# Shaping a minibinder for the sporulation protein YqfC

The target is YqfC from Eubacteriales: MSSKKKPLYYKMTQAMEIPDDLTLGAVLVSLTGQEEAFIENYRGIIEYTDSRLMLATKTCKLEILGKHLVIMYYTSDELKVRGHIEQINYL

The starting design is an 87-residue minibinder: SEPSLSAEEVDKFLKMAVKETREAEKEGKISEEKANEHIKLMFKANQEFLKKGGSFQKYLEKYGIEVVEVKKEGNKVTLIVRFKDDN

Modelled complex:
Amino acid sequence: MSSKKKPLYYKMTQAMEIPDDLTLGAVLVSLTGQEEAFIENYRGIIEYTDSRLMLATKTCKLEILGKHLVIMYYTSDELKVRGHIEQINYL
Amino acid sequence: SEPSLSAEEVDKFLKMAVKETREAEKEGKISEEKANEHIKLMFKANQEFLKKGGSFQKYLEKYGIEVVEVKKEGNKVTLIVRFKDDN
Repeated sequence: MSSKKKPLYYKMTQAMEIPDDLTLGAVLVSLTGQEEAFIENYRGIIEYTDSRLMLATKTCKLEILGKHLVIMYYTSDELKVRGHIEQINYL
Repeated sequence: SEPSLSAEEVDKFLKMAVKETREAEKEGKISEEKANEHIKLMFKANQEFLKKGGSFQKYLEKYGIEVVEVKKEGNKVTLIVRFKDDN
């Protein structure tokens, strides 16, 4: 039985951003075995469940299928997901 | 009336929320399992928001994420949410 913790909360305070440059960049996917994927040059996340991560990219949708998928980082530049990766599809 | 949030504003919130959630985990304030759960719930809310439109805040509340504050002041957006940690 853990002690009572203070509520965890998230705050977004953001100036209106300058529109992104129109940079032609291919989505980059780097795998460490089947346990980790590191993705760059994505536009955003369309869907994320335990078994599916789908990303918008400049030219296509990128779909990662697997089990126990967990987003470790999601920044403007980088996304890292861990789990058991079974397929990578370009849709 | 509460302000509406755009898909772009929600995406920025999610990026900050993932970062803060992982930092809280690294600092021992929440377990890895809870951090993963919080992140998944926020993305479930976003998935419904992207599919159905409407209010992101309402989808957060549907998934048990209390919206503490939302406001826009010029180009500044404030969204503060809270998870219960009482298991």

The site has two parts. Near the target's N-terminus, a strand carrying Leu8, Tyr10 and Met12 pairs with the binder's second strand through backbone hydrogen bonds. Further along the target, Ile45, Tyr48, Ile71, Tyr73 and Tyr74 form a largely hydrophobic patch that meets the binder's first two helices.

All the structures and outcomes here are model predictions, not experimental results. Each step makes one or more replacements in the parent, the best design so far, and is judged against it.

## 1. Does H38V reduce the binder's predicted affinity for the target?

No, predicted affinity seems steady. His38, in the binder's second helix, only grazes target Leu8 and Tyr10, whereas valine rests against the Tyr10 ring. A nonpolar side chain suits that neighbor, but the closer contact brings no clear benefit, and the starting design remains the parent.

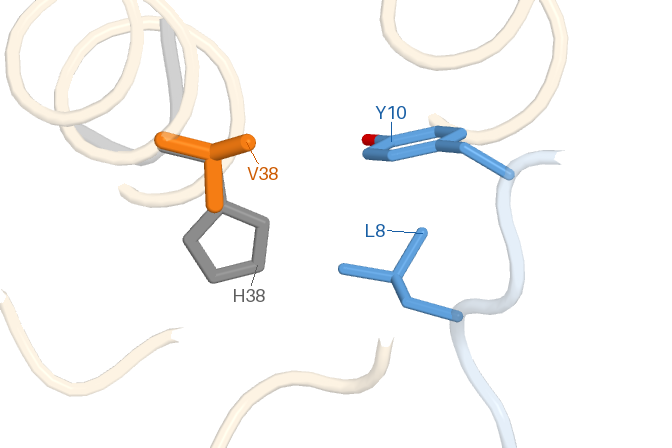
H38V, with the old side chain in gray, the new one in orange, and target Leu8 and Tyr10 in blue. These views use one predicted model apiece and draw its polar contacts as dashes; the discussion ignores those that don't recur across predictions.

## 2. Does F43N compromise predicted recognition of the target?

Yes, predicted recognition suffers badly. From the binder's second helix, Phe43 nestles among target Ile45, Tyr48, Ile71 and Tyr74. With asparagine there, the binder has no reliable placement on the target. A small polar amide probably cannot stand in for an aromatic ring in this hydrophobic patch, and Phe43 stays.

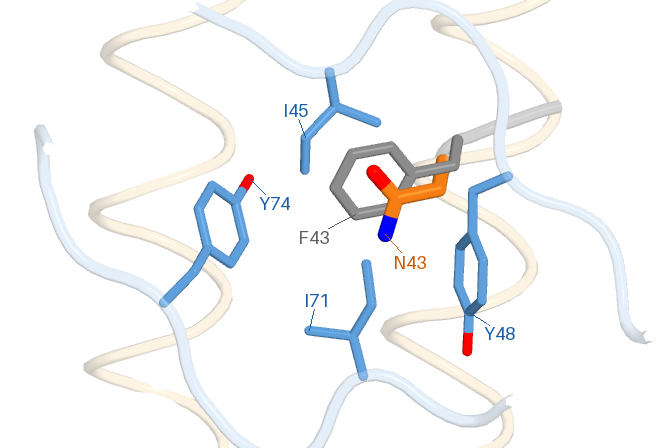
F43N with target Ile45, Tyr48, Ile71 and Tyr74.

## 3. Does M16K/H38R/K40R confer improved recognition in the model?

No, modelled recognition worsens. In the parent, binder Met16 lies against target Met12, while binder Lys40 leans on target Tyr48 and forms a salt bridge with Asp50. Neither Lys16 nor Arg38 finds a steady partner, and Arg40 only brushes the target despite keeping the positive charge.

The binder also shifts, and its Phe13 and Ala17 come away from target Tyr10. Lost packing and the lost salt bridge may both contribute, but no single replacement can be blamed. None is kept.

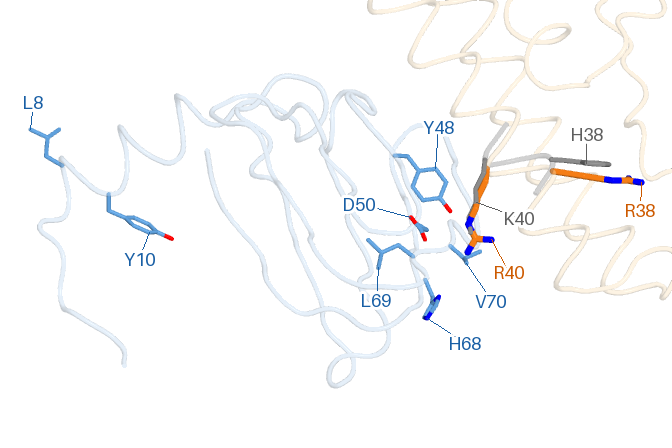
K40R and H38R with target residues including Leu8, Tyr10, Tyr48 and Asp50.

## 4. Does V18I lower the binder's computed affinity?

Yes, computed affinity seems to fall sharply. Val18, in the binder's first helix, sits against target Tyr73 and Tyr74, and the isoleucine variant yields no trustworthy complex. Both side chains are branched and hydrophobic, so the likely problem is a space too tight for one more carbon. The parent keeps valine.

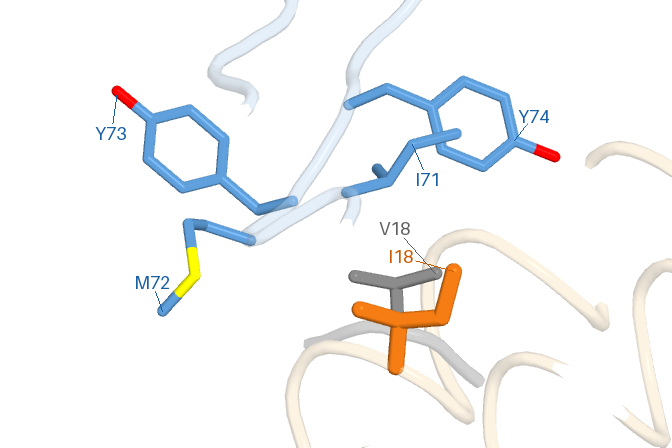
V18I with target Ile71, Met72, Tyr73 and Tyr74.

## 5. Does R82Y impair modelled recognition of the target?

No, modelled recognition is essentially unaffected. Arg82, on the binder's pairing strand, touches target Pro7, and tyrosine reaches both Pro7 and Tyr9. Strand pairing relies on the backbone, which may explain the tolerance for such a different side chain. The parent is unchanged.

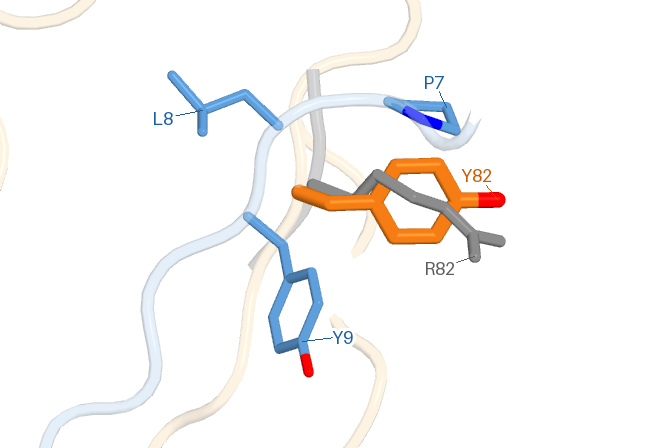
R82Y with target Pro7, Leu8 and Tyr9.

## 6. Does K12E confer better predicted recognition?

Yes, predicted recognition improves. Lys12, in the binder's first helix, skims target Met12, Gln14 and Glu17, while glutamate makes only a glancing contact with target Ser76. Elsewhere, binder Phe13 leaves target Tyr10, and binder Val18 leaves target Tyr74.

These contacts do not explain the gain, though reversing the charge might favor the helix or its approach to the target. K12E is carried forward in the new parent.

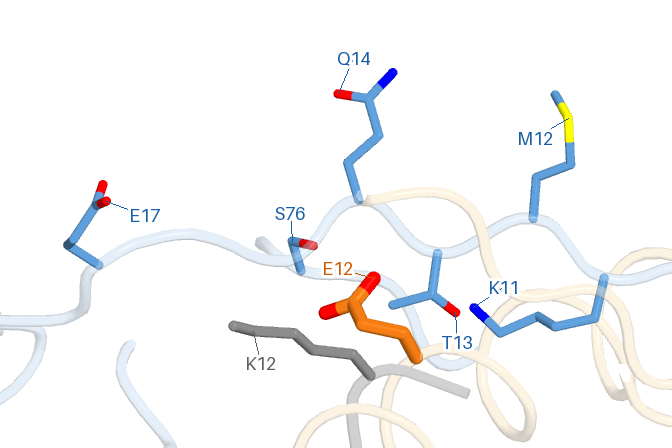
K12E with target residues including Met12, Gln14, Glu17 and Ser76.

## 7. Does F13K/K15R/I30M reduce the binder's expected affinity?

Yes, expected affinity drops steeply. Binder positions 13 and 30 have no steady target contact in either this parent or the variant. Binder Arg15 keeps lysine's contacts with target Tyr74, Thr75 and Ser76 and adds a backbone hydrogen bond to Tyr74.

Yet the binder as a whole sits differently on the target. Exchanging its hydrophobic Phe13 for a charged residue could disturb its own packing, but this step cannot separate the replacements. All are dropped.

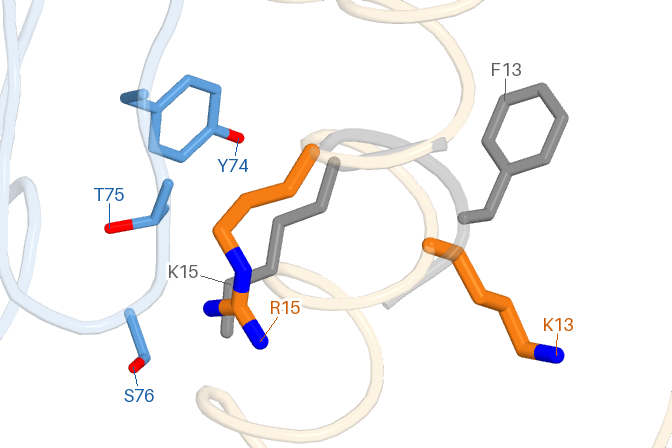
K15R and F13K with target Tyr74, Thr75 and Ser76, with the old binder laid onto the new pose.

## 8. Does M42F compromise recognition in the model?

No, modelled recognition improves. In this parent, Met42 of the binder's second helix has no consistent contact with the target, but phenylalanine settles against target Tyr10. A rigid aromatic ring plausibly supports that tyrosine better than flexible methionine does.

Binder Met16 also gains contact with target Thr13 and Gln14, and binder Val18 returns to target Tyr74. M42F joins K12E in the parent.

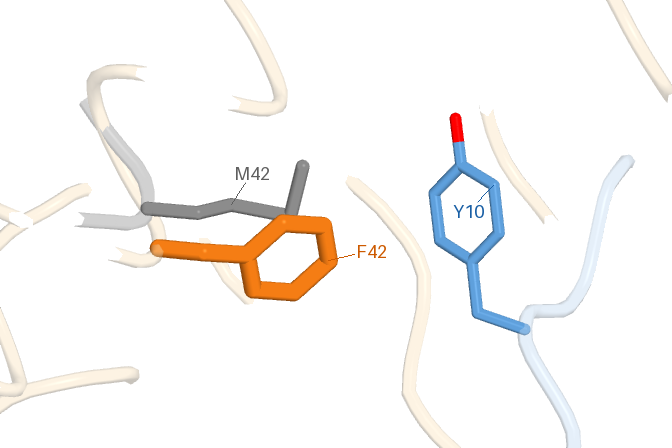
M42F with target Tyr10.

## 9. Does F13I improve computed recognition of the target?

No, computed recognition is about the same. Both phenylalanine and isoleucine reach from the binder's first helix to target Met12, suggesting that this contact needs no ring. Binder Phe42 picks up Met12 too, while binder Met16 and Glu20 lose target Thr13 and Tyr10, respectively. The parent retains Phe13.

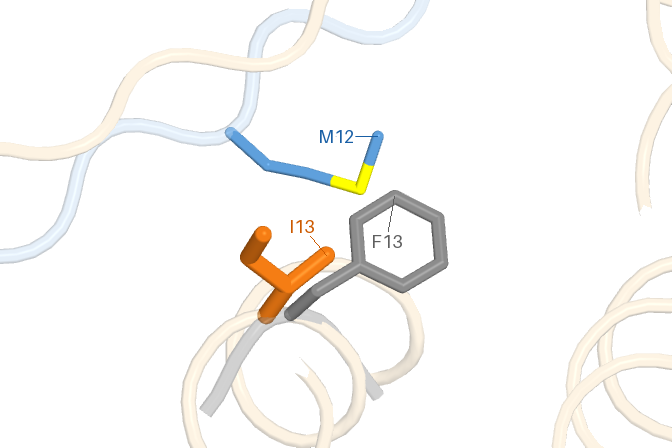
F13I with target Met12.

## 10. Does F13I/E20Q/N75E weaken the binder's predicted affinity?

No, predicted affinity seems to hold. Binder Ile13 and Phe42 again meet target Met12. Binder Gln20 trades glutamate's contact with target Tyr10 for packing against Lys11 and a hydrogen bond to its backbone.

In a binder loop, Glu75 preserves asparagine's hydrogen bond with target Met16, which runs between backbones and so need not depend on the side chain. The parent stays as it is.

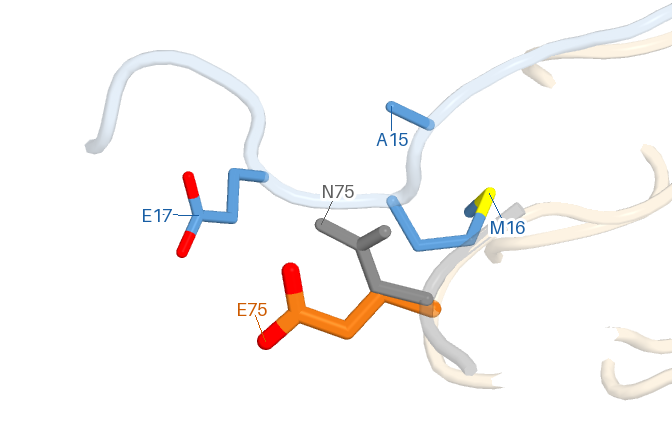
N75E with target Ala15, Met16 and Glu17.

## 11. Does A7V/E20Q/I65Y compromise predicted recognition?

No, predicted recognition gets better. Binder Gln20 stays against target Tyr10 and also bonds to the Lys11 backbone. Unlike glutamate, its amide can donate a hydrogen bond. In the binder's first strand, Tyr65 just reaches target Tyr10, where Ile65 had no steady contact. Binder position 7 has no stable target partner either way.

Elsewhere, binder Asp11 gains packing with target Tyr74 and binder Phe13 with target Tyr10, and binder Gln47 bonds to target Glu47. The binder's Met16 and Thr21 lose some packing. E20Q also appears in the neutral step 10, so the credit belongs to the combination, which enters the parent whole.

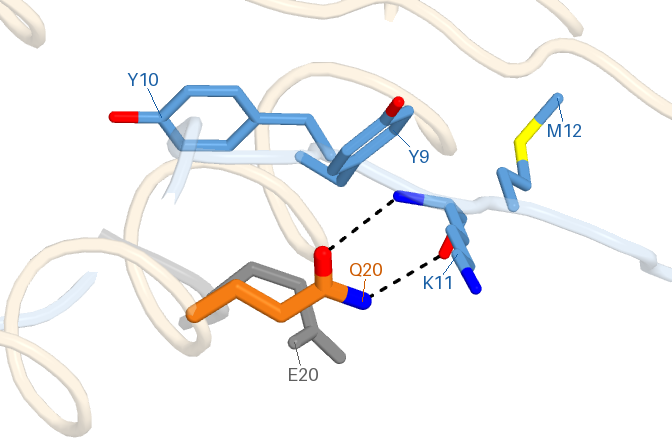
E20Q with target Tyr9, Tyr10, Lys11 and Met12.

## 12. Does K15R/N46Y/Y59I confer improved recognition in the model?

No, modelled recognition declines. Where binder Lys15 lies along target Tyr74, Thr75 and Ser76, arginine packs only against Tyr74, while bonding to it and to the backbones of target Arg43 and Thr75. Binder Tyr46, like asparagine, merely grazes the area around target Ile45, and binder position 59 still has no steady contact.

Binder Glu12 gains packing, but Asp11, Lys40 and Leu50 lose theirs against target Tyr74, Asp50 and Ile46, respectively. Those losses may outweigh the new hydrogen bonds, whichever replacement causes them. The parent stands.

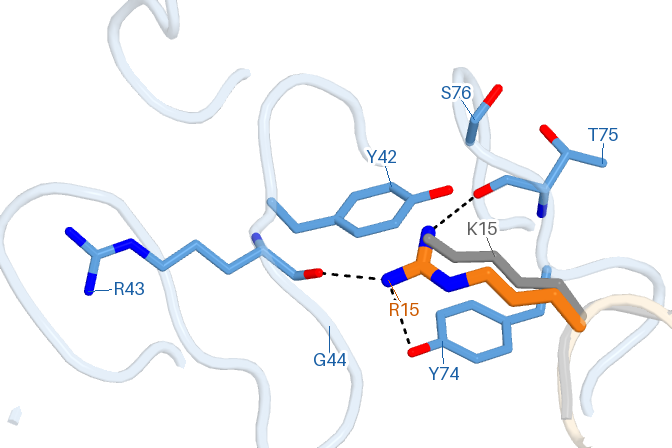
K15R with target residues including Arg43, Tyr74, Thr75 and Ser76.

## 13. Does I30K reduce the binder's computed affinity?

Yes, computed affinity seems much lower. Ile30, in a binder loop, rests on target Leu8. Lysine still reaches it, but the binder shifts: its Asp11 and Val18 lose packing with target Tyr74 and Tyr73, respectively, and its Thr21 loses a hydrogen bond to target Tyr10.

Compact, branched isoleucine may hold the binder in position better than a long, flexible side chain, which would also fit I30M in step 7. Ile30 stays.

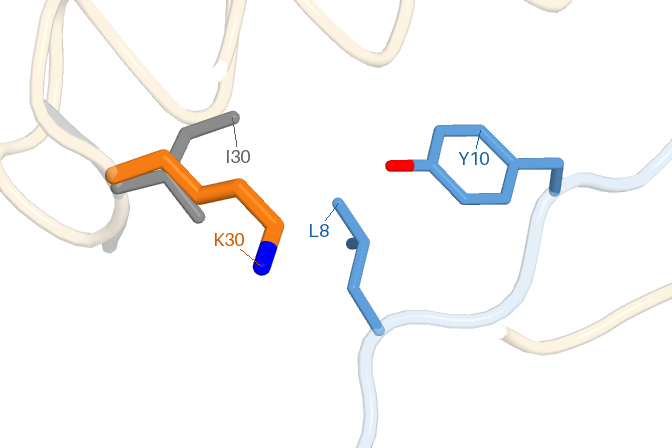
I30K with target Leu8 and Tyr10.

## 14. Does L14V/T21I/F43N impair predicted recognition?

Yes, predicted recognition is severely compromised. In the parent, binder Leu14 brushes target Tyr74, binder Thr21 bonds to target Tyr10, and binder Phe43 occupies the hydrophobic patch. The variant cannot be placed reliably, so its contacts are unknown.

F43N alone does similar damage in step 2 and could account for this result, leaving the effects of L14V and T21I unresolved. None is carried forward.

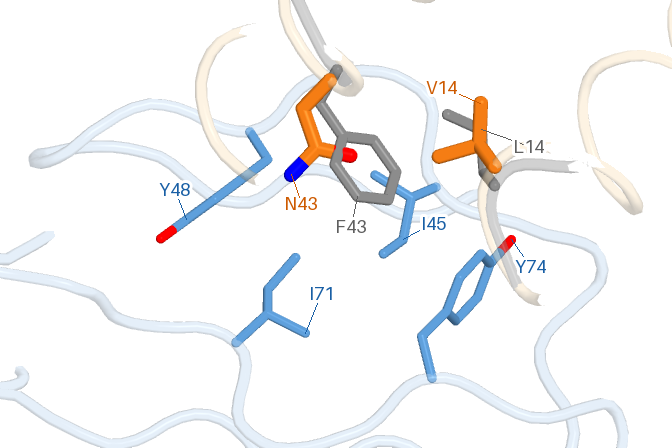
F43N and L14V with target Ile45, Tyr48, Ile71 and Tyr74, with the variant laid onto the earlier design's pose.

## 15. Does K76E confer better modelled recognition?

No, modelled recognition hardly changes. On the binder's pairing strand, lysine and glutamate both lie against target Thr13, so charge seems unimportant here. Binder Val68 gains contact with target Tyr9, while binder Thr21 and Phe83 lose hydrogen bonds with target Tyr10 and Leu8, respectively. The parent keeps Lys76.

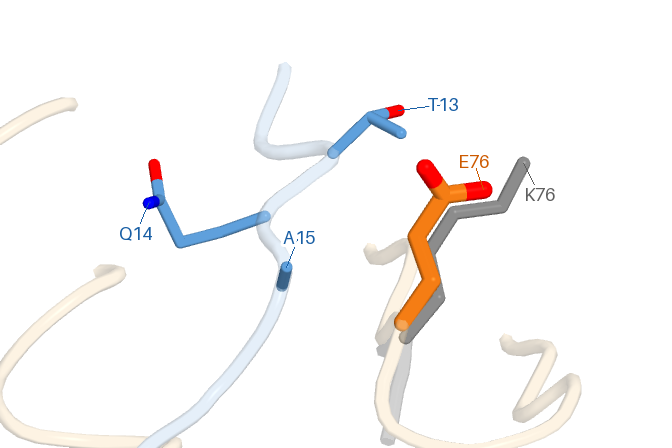
K76E with target Thr13, Gln14 and Ala15.

## 16. Does K15L lower the binder's predicted affinity?

Yes, predicted affinity seems to decrease greatly. Binder Leu15 retains lysine's contacts with target Tyr74 and Thr75 and adds a backbone hydrogen bond to Tyr74, but no longer reaches Ser76. Binder Asp11 loses its hold on Tyr74 and binder Val18 leaves target Tyr73, although binder Val68 gains target Tyr9.

Lysine's slender chain and charged tip probably suit this polar edge better than a shorter, branched hydrocarbon. The replacement is dropped.

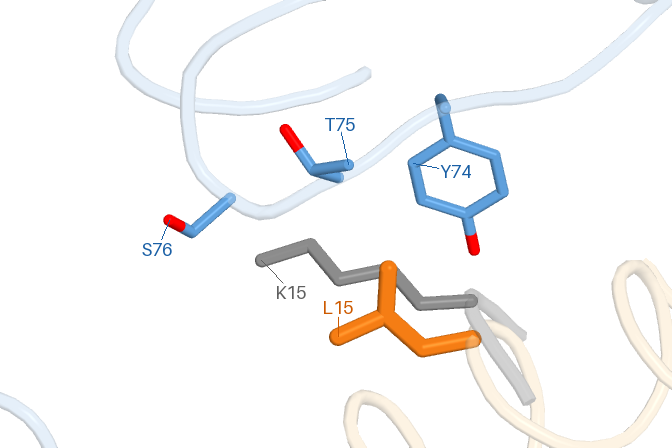
K15L with target Tyr74, Thr75 and Ser76.

## What YqfC wants from a binder

The best design comes from step 11 and carries A7V/K12E/E20Q/M42F/I65Y. It is predicted to be far better than the start, and its interface is modelled with confidence.

Its sequence is: SEPSLSVEEVDEFLKMAVKQTREAEKEGKISEEKANEHIKLFFKANQEFLKKGGSFQKYLEKYGYEVVEVKKEGNKVTLIVRFKDDN

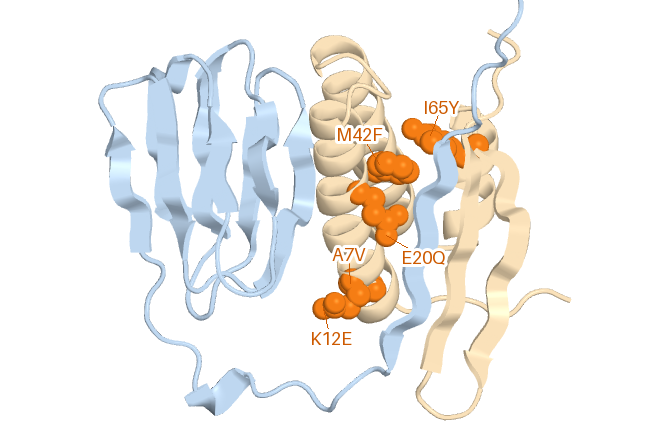
The final complex, with the target in pale blue, the binder in pale orange, and side chains that differ from the start as orange spheres.

Along the target's N-terminal strand, the predictions favor backbone pairing supported by hydrophobic side chains: binder Phe42 against target Tyr10, binder Ile30 against target Leu8, and phenylalanine or isoleucine at binder position 13 against target Met12. They also favor glutamate at binder position 12, for unclear reasons, and Val7, Gln20 and Tyr65 as a set. H38V, K76E and R82Y are tolerated without clear gain.

At the hydrophobic patch, the predictions favor the binder's original residues: aromatic Phe43 among target Ile45, Tyr48, Ile71 and Tyr74, small Val18 against target Tyr73 and Tyr74, and long, charged Lys15 reaching target Ser76. The salt bridge from binder Lys40 to target Asp50 also looks worth keeping, though it is never tested alone.

The changes to avoid in the binder, according to the predictions, are a small polar residue at 43, extra bulk at 18, lysine at 30 and leucine at 15. An added contact or hydrogen bond is no guarantee of a better design, especially when the packing around it is disturbed.